A methionine lies on a strand near the end of the target chain, flanked by other greasy side chains and close to a helix that carries polar ones. This mixed surface belongs to MoryE10_24710, a UPF0250 protein from Methylogaea oryzae, and the binder designed against it is a nanobody. Every structure and outcome here is computed, and none has been checked by experiment.

Target sequence: MSEAAQPLLTFPCDFPIKAMGRDGEGFEATVLELVRRHAPDLRENAVAIRPSRNGRYLSVTVTVRAVSQEQLDAIYRELSSSEAVLMAL

Starting nanobody: EVQLVESGGGLVQTGGSLRLSCTASGSISNFKFIGWYRQVPGTQYELVAGIPRYGPDIYEDSVKGRFTISRDNAKNTLYLQMNSLKPEDTGMYYCAGRSRESPYPSWGQGTQVTVSS

A model of the two together, with the target as the first chain:
């Protein structure tokens, strides 16, 4: 357990997954595809996007109804393996 | 596993300056991303500034022009120079980075910054 900043979770819960990447065409779609592999039933308002003033970076927050730590870990592995995703919180 | 340790926080008056340091137990030169995050207890983490492997440094809108991120790869140390501090900058500041070895970022334990009005 190496997550001093990570809280203990009670499932099910609404969990905001924040991904940051380059502001290119398709970053939002890439994040959604990766998340949906393990959380396919996202609500229509689950996604919030915040562009960076630095011009090239985008923050995409996808709120999932997480049912287990195993599910969240799988999502984070998908995000980590993608070259498009610089950081996932 | 790279371990991160923050230092340099403290109490400072509005308008003051602080310099935060983050020392890594190993090389940070190949991190995909390394940066500073902050949190007021009970809230989500907010990116303050970061250095991607490629492209320009990233700053949150509220700190741009006041904070400067930098690193010294020879010392495996990340810095955050914070000028013109405001009470809204108060929070726990964390160094965090993503290496190739883990799906989750490495986090430090944090250093408290308190800006008095």
């Amino acid at each position: 357990m190496s997550e001093a900043a990570q809280p203990l979770l009670t499932f099910p819960c609404d969990f905001p997954i924040k991904a940051m990447g380059r502001d290119g065409e398709g970053f939002e779609a890439t994040v959604l595809e990766l998340v949906r592999r393990h959380a396919p039933d996202l609500r229509e308002n689950a996604v919030a996007i915040r562009p960076s003033r630095n011009g090239r970076y985008l923050s995409v927050t996808v709120t999932v109804r997480a049912v287990s730590q195993e599910q969240l870990d799988a999502i984070y592995r998908e995000l980590s393996s993608s070259e498009a995703v610089l950081m996932a919180l | 596993e790279v371990q991160l340790v923050e230092s340099g926080g403290g109490l400072v008056q509005t308008g003051g300056s602080l310099r935060l340091s983050c020392t890594a137990s190993g090389s940070i030169s190949n991190f995909k991303f390394i940066g500073w995050y902050r949190q007021v207890p009970g809230t989500q983490y907010e990116l303050v500034a970061g250095i991607p492997r490629y492209g320009p440094d990233i700053y949150e809108d509220s700190v741009k022009g006041r904070f400067t991120i930098s690193r010294d790869n020879a010392k495996n140390t990340l810095y955050l120079q914070m000028n013109s501090l405001k009470p809204e900058d108060t929070g726990m500041y964390y160094c965090a980075g993503r290496s190739r070895e883990s799906p989750y970022p490495s986090w430090g334990q944090g250093t408290q910054v308190t800006v008095s009005s």

Residues are numbered sequentially along each chain, without an antibody scheme. The methionine is the target's M87, and the nanobody's F33, Y37 and P105 rest against it. Each mutant is built on the working design, the best so far, and compared with it.

## P52N

P52, in the nanobody's CDR2 loop, only grazes the target's Y57 and L86. Does the P52N mutant hold the target more tightly? Seemingly not: its predicted grip loosens. The model cannot place it with confidence, so no contacts explain the loss, and P52 stays.

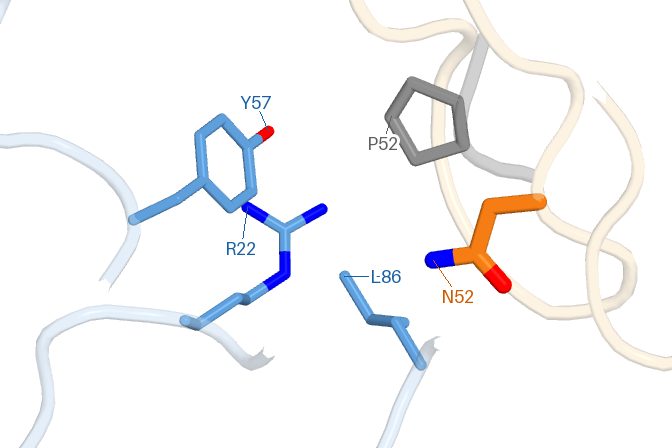
P52N near the target's R22, Y57 and L86, with the old side chain gray, the new one orange and target residues blue. Dashes in these pictures mark polar contacts in a single prediction; some don't hold up in repeat predictions, and the text doesn't count them.

## Y54F

Further along CDR2, Y54 hydrogen-bonds through its backbone to the target's R22. Is Y54F likely to hurt the interaction? No, predicted binding stays about the same. The backbone bond survives, though the nanobody's Y37 slips off the target's M87. The tyrosine hydroxyl appears dispensable, but removing it gains nothing, so the change is not kept.

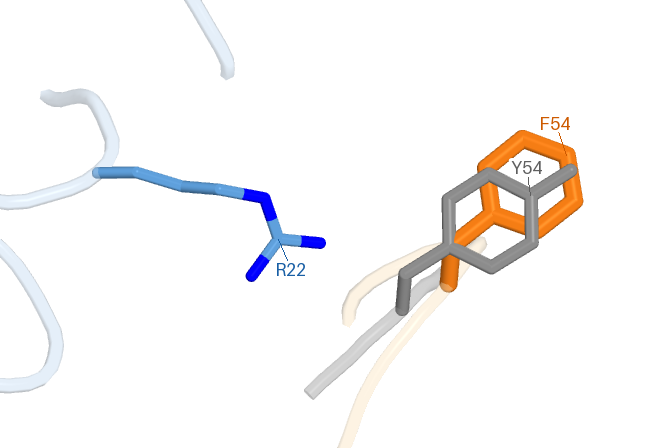
Y54F beside the target's R22.

## Y54K

Does Y54K, which puts a positive charge in place of that same tyrosine, bring stronger binding? No, it is predicted to roughly match the working design. The lysine merely brushes the target's R22 and E83, and the nanobody's K64 comes near the like-charged target R56. The aromatic ring seems to add little, and the working design is unchanged.

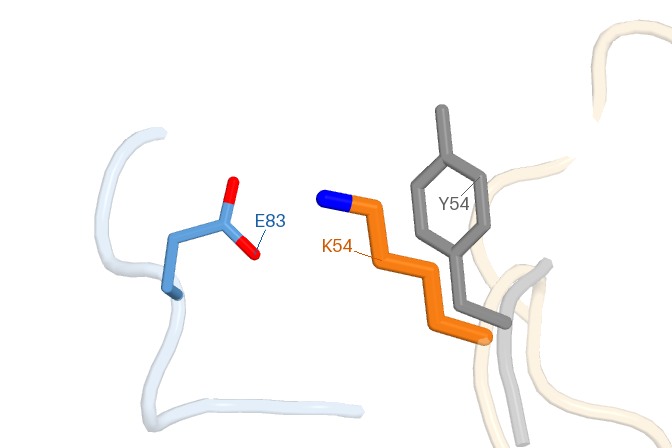
Y54K with the target's E83, the old binder overlaid on the new pose.

## Y104H

In CDR3, Y104 lies against D73 and Y76 on the target's helix and hydrogen-bonds to D73. Does Y104H tighten the hold? Apparently not: modelled binding weakens, and no reliable pose emerges. Histidine is shorter than tyrosine and may be unable to cover the helix while reaching the aspartate. Y104 remains.

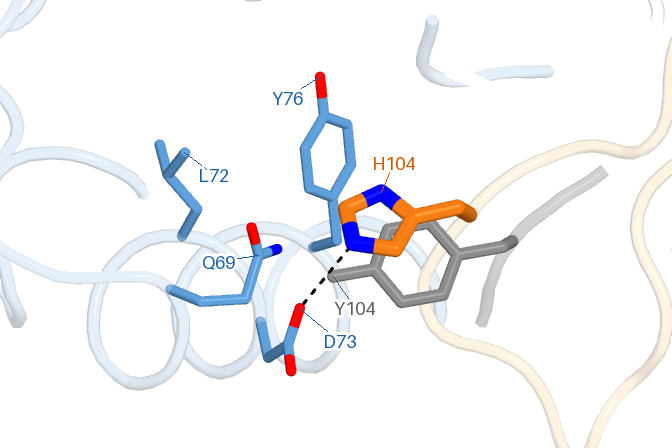
Y104H among the target's Q69, L72, D73 and Y76.

## P56L

The CDR2 residue P56 rests on the target's Y57. Would P56L harm the interaction? No, the prediction hardly moves. Leucine leaves Y57 and only skims the target's R22. Elsewhere, the nanobody's Y104 gains a hydrogen bond to target Q69, while its K32 loses touch with target E83. These shifts may offset one another, and the proline stays.

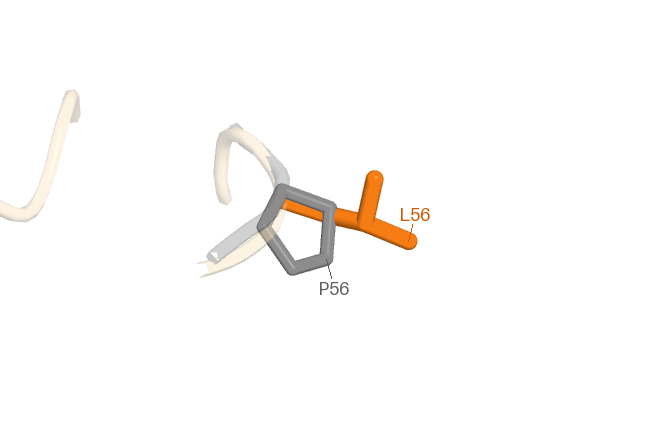
P56L with the old binder overlaid on the new pose and no target residue close enough to draw.

## I58M

I58, also in CDR2, sits against the target's M20 and Y57. Does I58M strengthen binding? No, computed binding is level with the working design. Methionine keeps Y57 and trades M20 for the target's L86. In the framework, Q44 and D61 pick up target K18 and N54, while Y37 loses target L89. One greasy side chain seems to stand in for another, and I58 is retained.

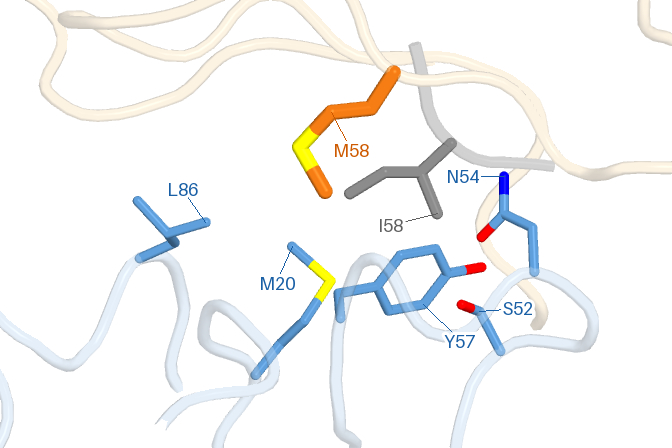
I58M among the target's M20, S52, N54, Y57 and L86.

## P52E

Back at the proline that grazes the target's Y57 and L86, does P52E grip more firmly? Seemingly not: the predicted grip is similar. Glutamate forms a salt bridge with the target's R22 and leans on L86. Those contacts may only repay the cost of losing proline's rigidity and taking a charge partly out of water. The change is left behind.

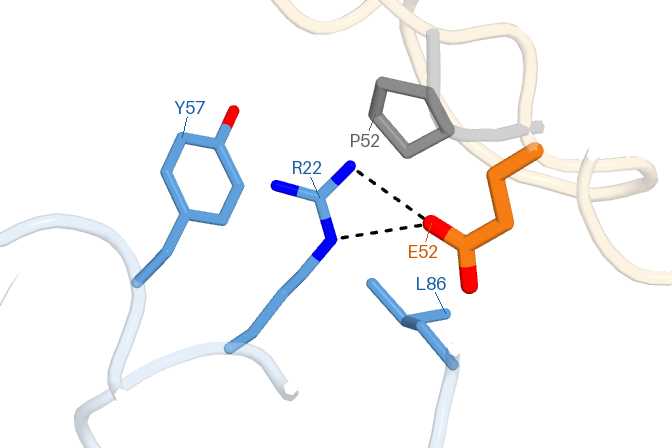
P52E near the target's R22, Y57 and L86.

## P105L

P105 in CDR3 presses on the target's M87. Is P105L likely to hurt? Yes, predicted binding falls sharply, and the model finds no trustworthy pose. Leucine is hydrophobic like the surface it faces, so its forked shape or the loss of proline's backbone constraint may be the trouble. P105 stays.

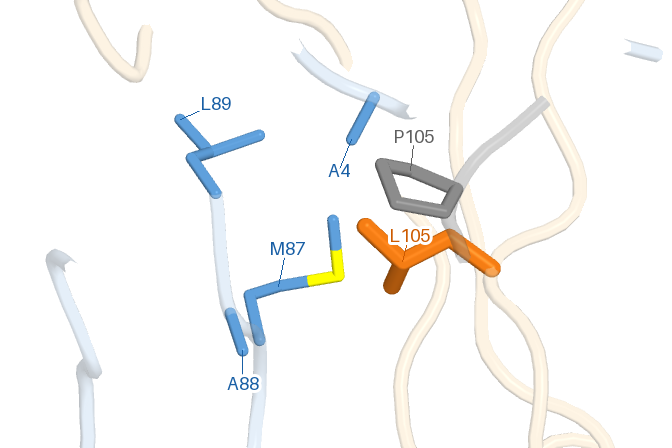
P105L with the target's A4, M87, A88 and L89.

## I58H

Does I58H, replacing the isoleucine that lies on the target's M20 and Y57, give stronger binding? No, binding is expected to weaken, and the mutant's placement is uncertain. Since isoleucine and methionine both serve here, a rigid, polar ring probably suits this greasy patch less well. The change is dropped.

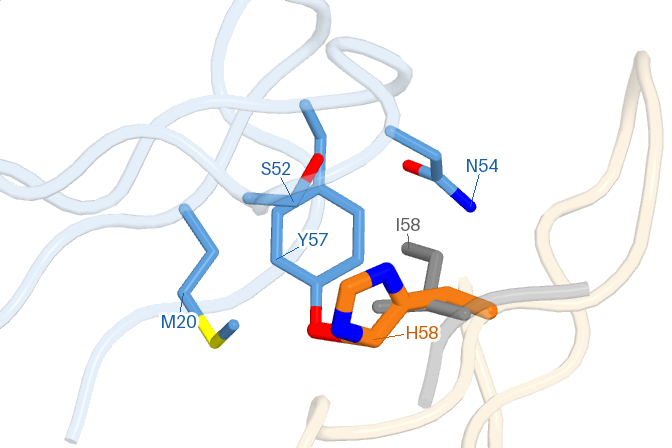
I58H among the target's M20, S52, N54 and Y57.

## P105V

P105V puts a compact hydrophobic residue where the proline meets the target's M87. Does this mutant hold on more tightly? It seems not: the predicted hold loosens, again without a dependable pose. Valine and leucine are both branched, which may fit poorly against this strand. The working design keeps its proline.

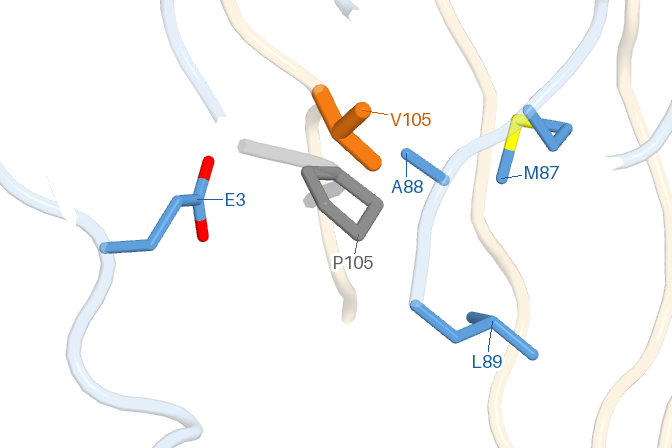
P105V with the target's E3, M87, A88 and L89.

## P103S

P103 in CDR3 makes only glancing contact with the target's Y76, R77 and S80. Would P103S damage the interaction? No, it probably stays the same, going by the model. Serine settles against Y76 and R77, suggesting that another small residue can fit beside the helix. With no clear gain, P103 remains.

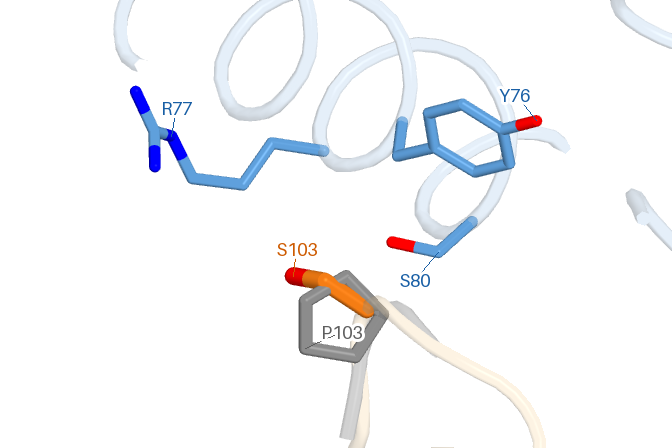
P103S beside the target's Y76, R77 and S80.

## R98Q

R98 in CDR3 leans on the target's S80 and hydrogen-bonds to the backbone of S80 and V85. Does R98Q bring stronger binding? Yes, stronger binding is predicted. Glutamine still touches S80 but now bonds to the backbone of target A88. The nanobody's Y104 also gains a bond to target Q69, while its K32 leaves target E83.

A shorter, neutral side chain may meet the strand's backbone more comfortably than a bulky charged one. R98Q joins the working design.

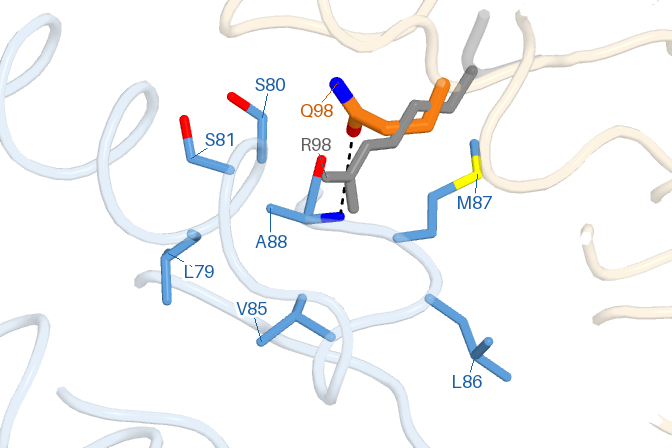
R98Q among the target's L79, S80, S81, V85, L86, M87 and A88.

## G55Y

G55 in CDR2 is barely within reach of the target's R22. Does G55Y tighten the grip? Seemingly not: the modelled grip is much the same. The new ring lies against the target's R22 and L86, but the nanobody's Y54 loses its backbone bond to R22. That looks like an even trade, and the glycine stays.

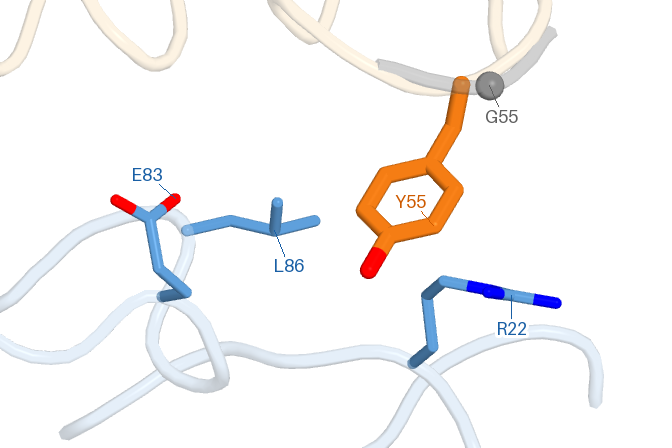
G55Y near the target's R22, E83 and L86.

## Y54K and S102E

This mutant pairs Y54K, at the CDR2 residue whose backbone bonds to the target's R22, with S102E, at a CDR3 serine that just brushes the target's S80. Is the pair likely to hurt? No, it should help, and by a large predicted margin. K54 keeps the bond to R22, and the backbone of E102 bonds to S80. The nanobody's Q98 also reaches target L86, and its R100 bonds to the backbone of target S81.

CDR3 may be seating better against the end of the helix. Y54K alone made little difference earlier, but that was before R98Q, and S102E is never tested alone, so the credit stays with the pair. Both changes are carried forward.

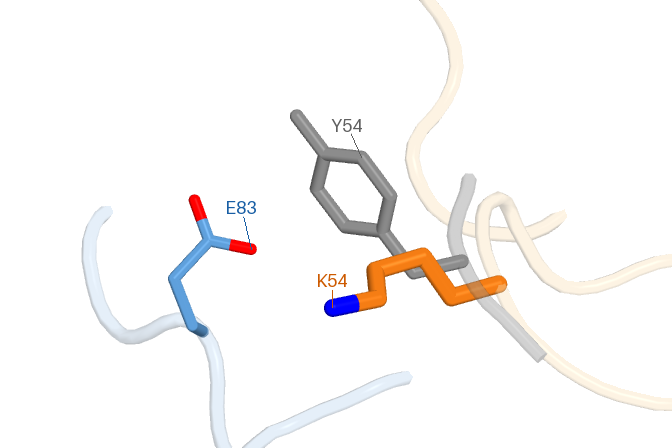
Y54K, one of the paired changes, with the target's E83.

## A96Y and P103D

In CDR3, A96 scarcely reaches the target's M87, while P103 now rests on the target's Y76 and R77. Do A96Y and P103D together strengthen binding? No, predicted binding weakens greatly, and no convincing pose is found. Tyrosine could crowd M87, or aspartate could be repelled by the target's D73, but the effects cannot be separated. Neither change is kept.

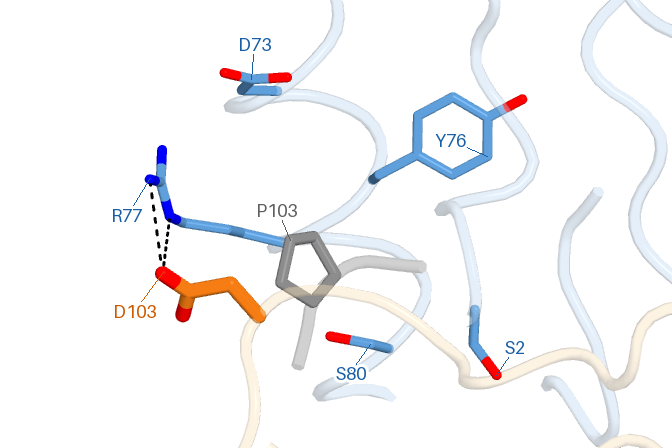
P103D, one of the paired changes, with the target's S2, D73, Y76, R77 and S80.

## P52Y

In the current working design, P52 lightly touches the target's R22 and L86. Does P52Y hold on more tightly? Apparently not: the computed grip loosens. Tyrosine packs against both residues, but the nanobody's E60 loses a hydrogen bond to target Y57, and its R100 loses the one to target S81. Making room for the ring may shift the nanobody, so P52 stays.

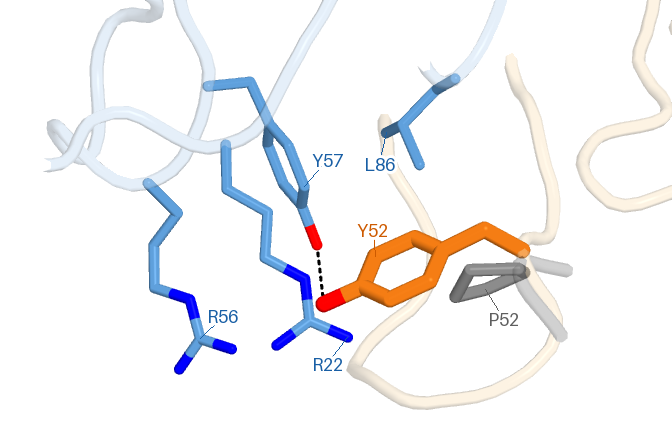
P52Y among the target's R22, R56, Y57 and L86.

## P105M

P105 now lies on the target's M87 and A88. Is P105M likely to harm the interaction? No, it is predicted to help. Methionine covers the target's M87 and L89. The nanobody's P56 gains a backbone bond to target Y57, and its D61 a salt bridge with target R53. Meanwhile its L47 and E60 let go of Y57, and its Q98 leaves target L86.

An unbranched, flexible chain may follow the strand in a way leucine and valine cannot, although those were tried in an earlier design. P105M enters the working design.

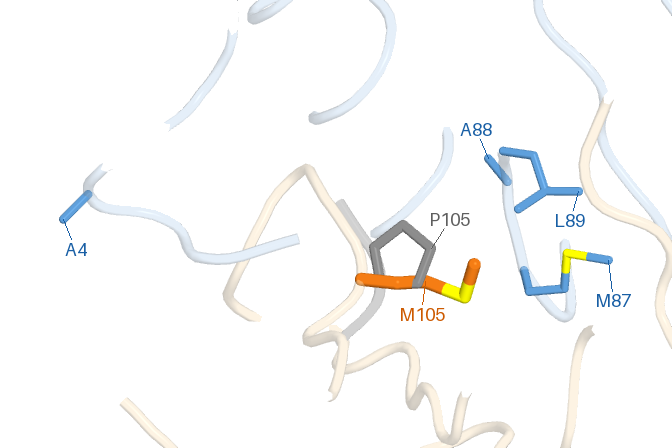
P105M with the target's A4, M87, A88 and L89.

## Q98L

Q98 touches the target's S80 and M87 and hydrogen-bonds to the backbone of A88. Does Q98L bring stronger binding? No, modelled binding is far weaker. Leucine keeps the contact with S80 and M87 but cannot make the side-chain bond, and the nanobody's F33 comes off M87. Arginine and glutamine both bond to target backbone from here, so that ability probably matters. Q98 remains.

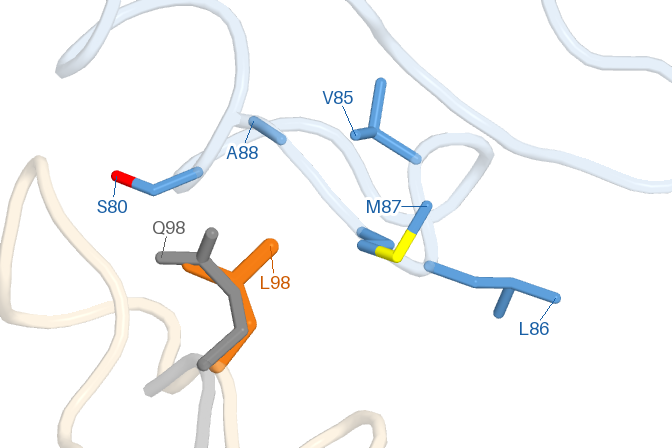
Q98L among the target's S80, V85, L86, M87 and A88.

## K32R

K32 in CDR1 rests on the target's S80 and hydrogen-bonds to the backbone of S80, S82 and V85. Does K32R grip more tightly? Seemingly not: the predicted grip loosens a great deal. Arginine keeps the bonds to S82 and V85 but loses the one to S80. The nanobody's F33 also leaves target M20, and its Q98 loses target M87 and A88.

Lysine's compact tip probably fits among the backbone carbonyls, where arginine's broad, flat head unsettles its neighbors. K32 is retained.

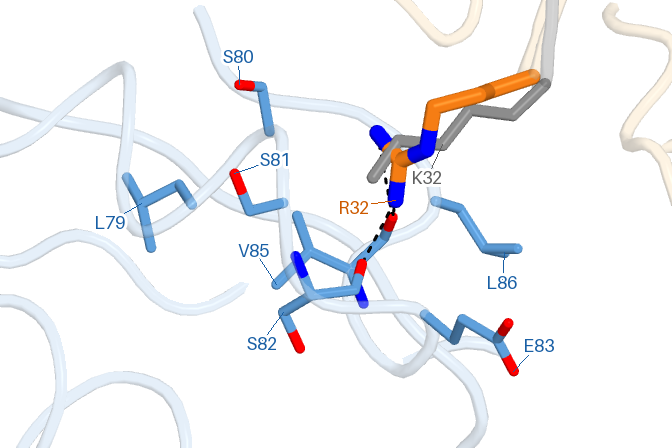
K32R among the target's L79, S80, S81, S82, E83, V85 and L86.

## What the target wants

The best design carries Y54K, R98Q, S102E and P105M. It has a confidently modelled interface and is predicted to bind far better than the starting nanobody.

Final nanobody: EVQLVESGGGLVQTGGSLRLSCTASGSISNFKFIGWYRQVPGTQYELVAGIPRKGPDIYEDSVKGRFTISRDNAKNTLYLQMNSLKPEDTGMYYCAGQSREEPYMSWGQGTQVTVSS

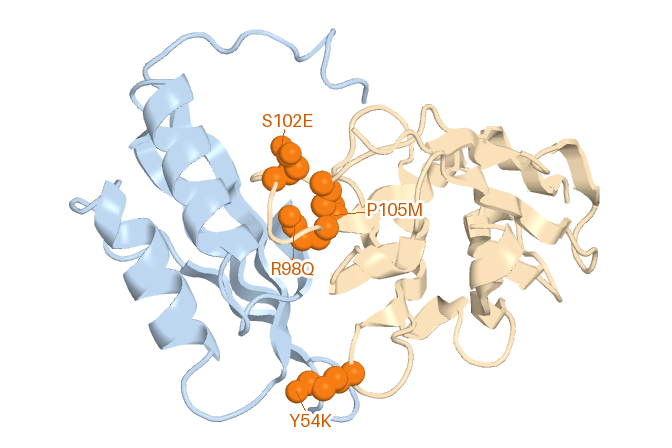
The final complex, with the target pale blue, the binder pale orange and side chains that differ from the start shown as orange spheres.

The predictions favor a hydrophobic cover over the target's M20, L86, M87 and L89, supplied by the nanobody's F33, Y37, L47, M105 and W107. At binder position 105 they favor methionine over proline, and disfavor branched leucine and valine. Position 58, against target Y57, takes isoleucine or methionine better than histidine.

Beside that patch, the models favor polar side chains that fit the target's exposed backbone: lysine at binder position 32 for S80, S82 and V85, and glutamine at 98 for A88. Along the helix they favor tyrosine at 104, which reaches the target's Q69, D73 and Y76. K54 and E102 are best kept together.

Binder positions 54 to 56 look tolerant, though single changes there bring no predicted gain. The changes to avoid, by these predictions, are arginine at 32, asparagine or tyrosine at 52, leucine at 98, histidine at 104, and A96Y combined with P103D.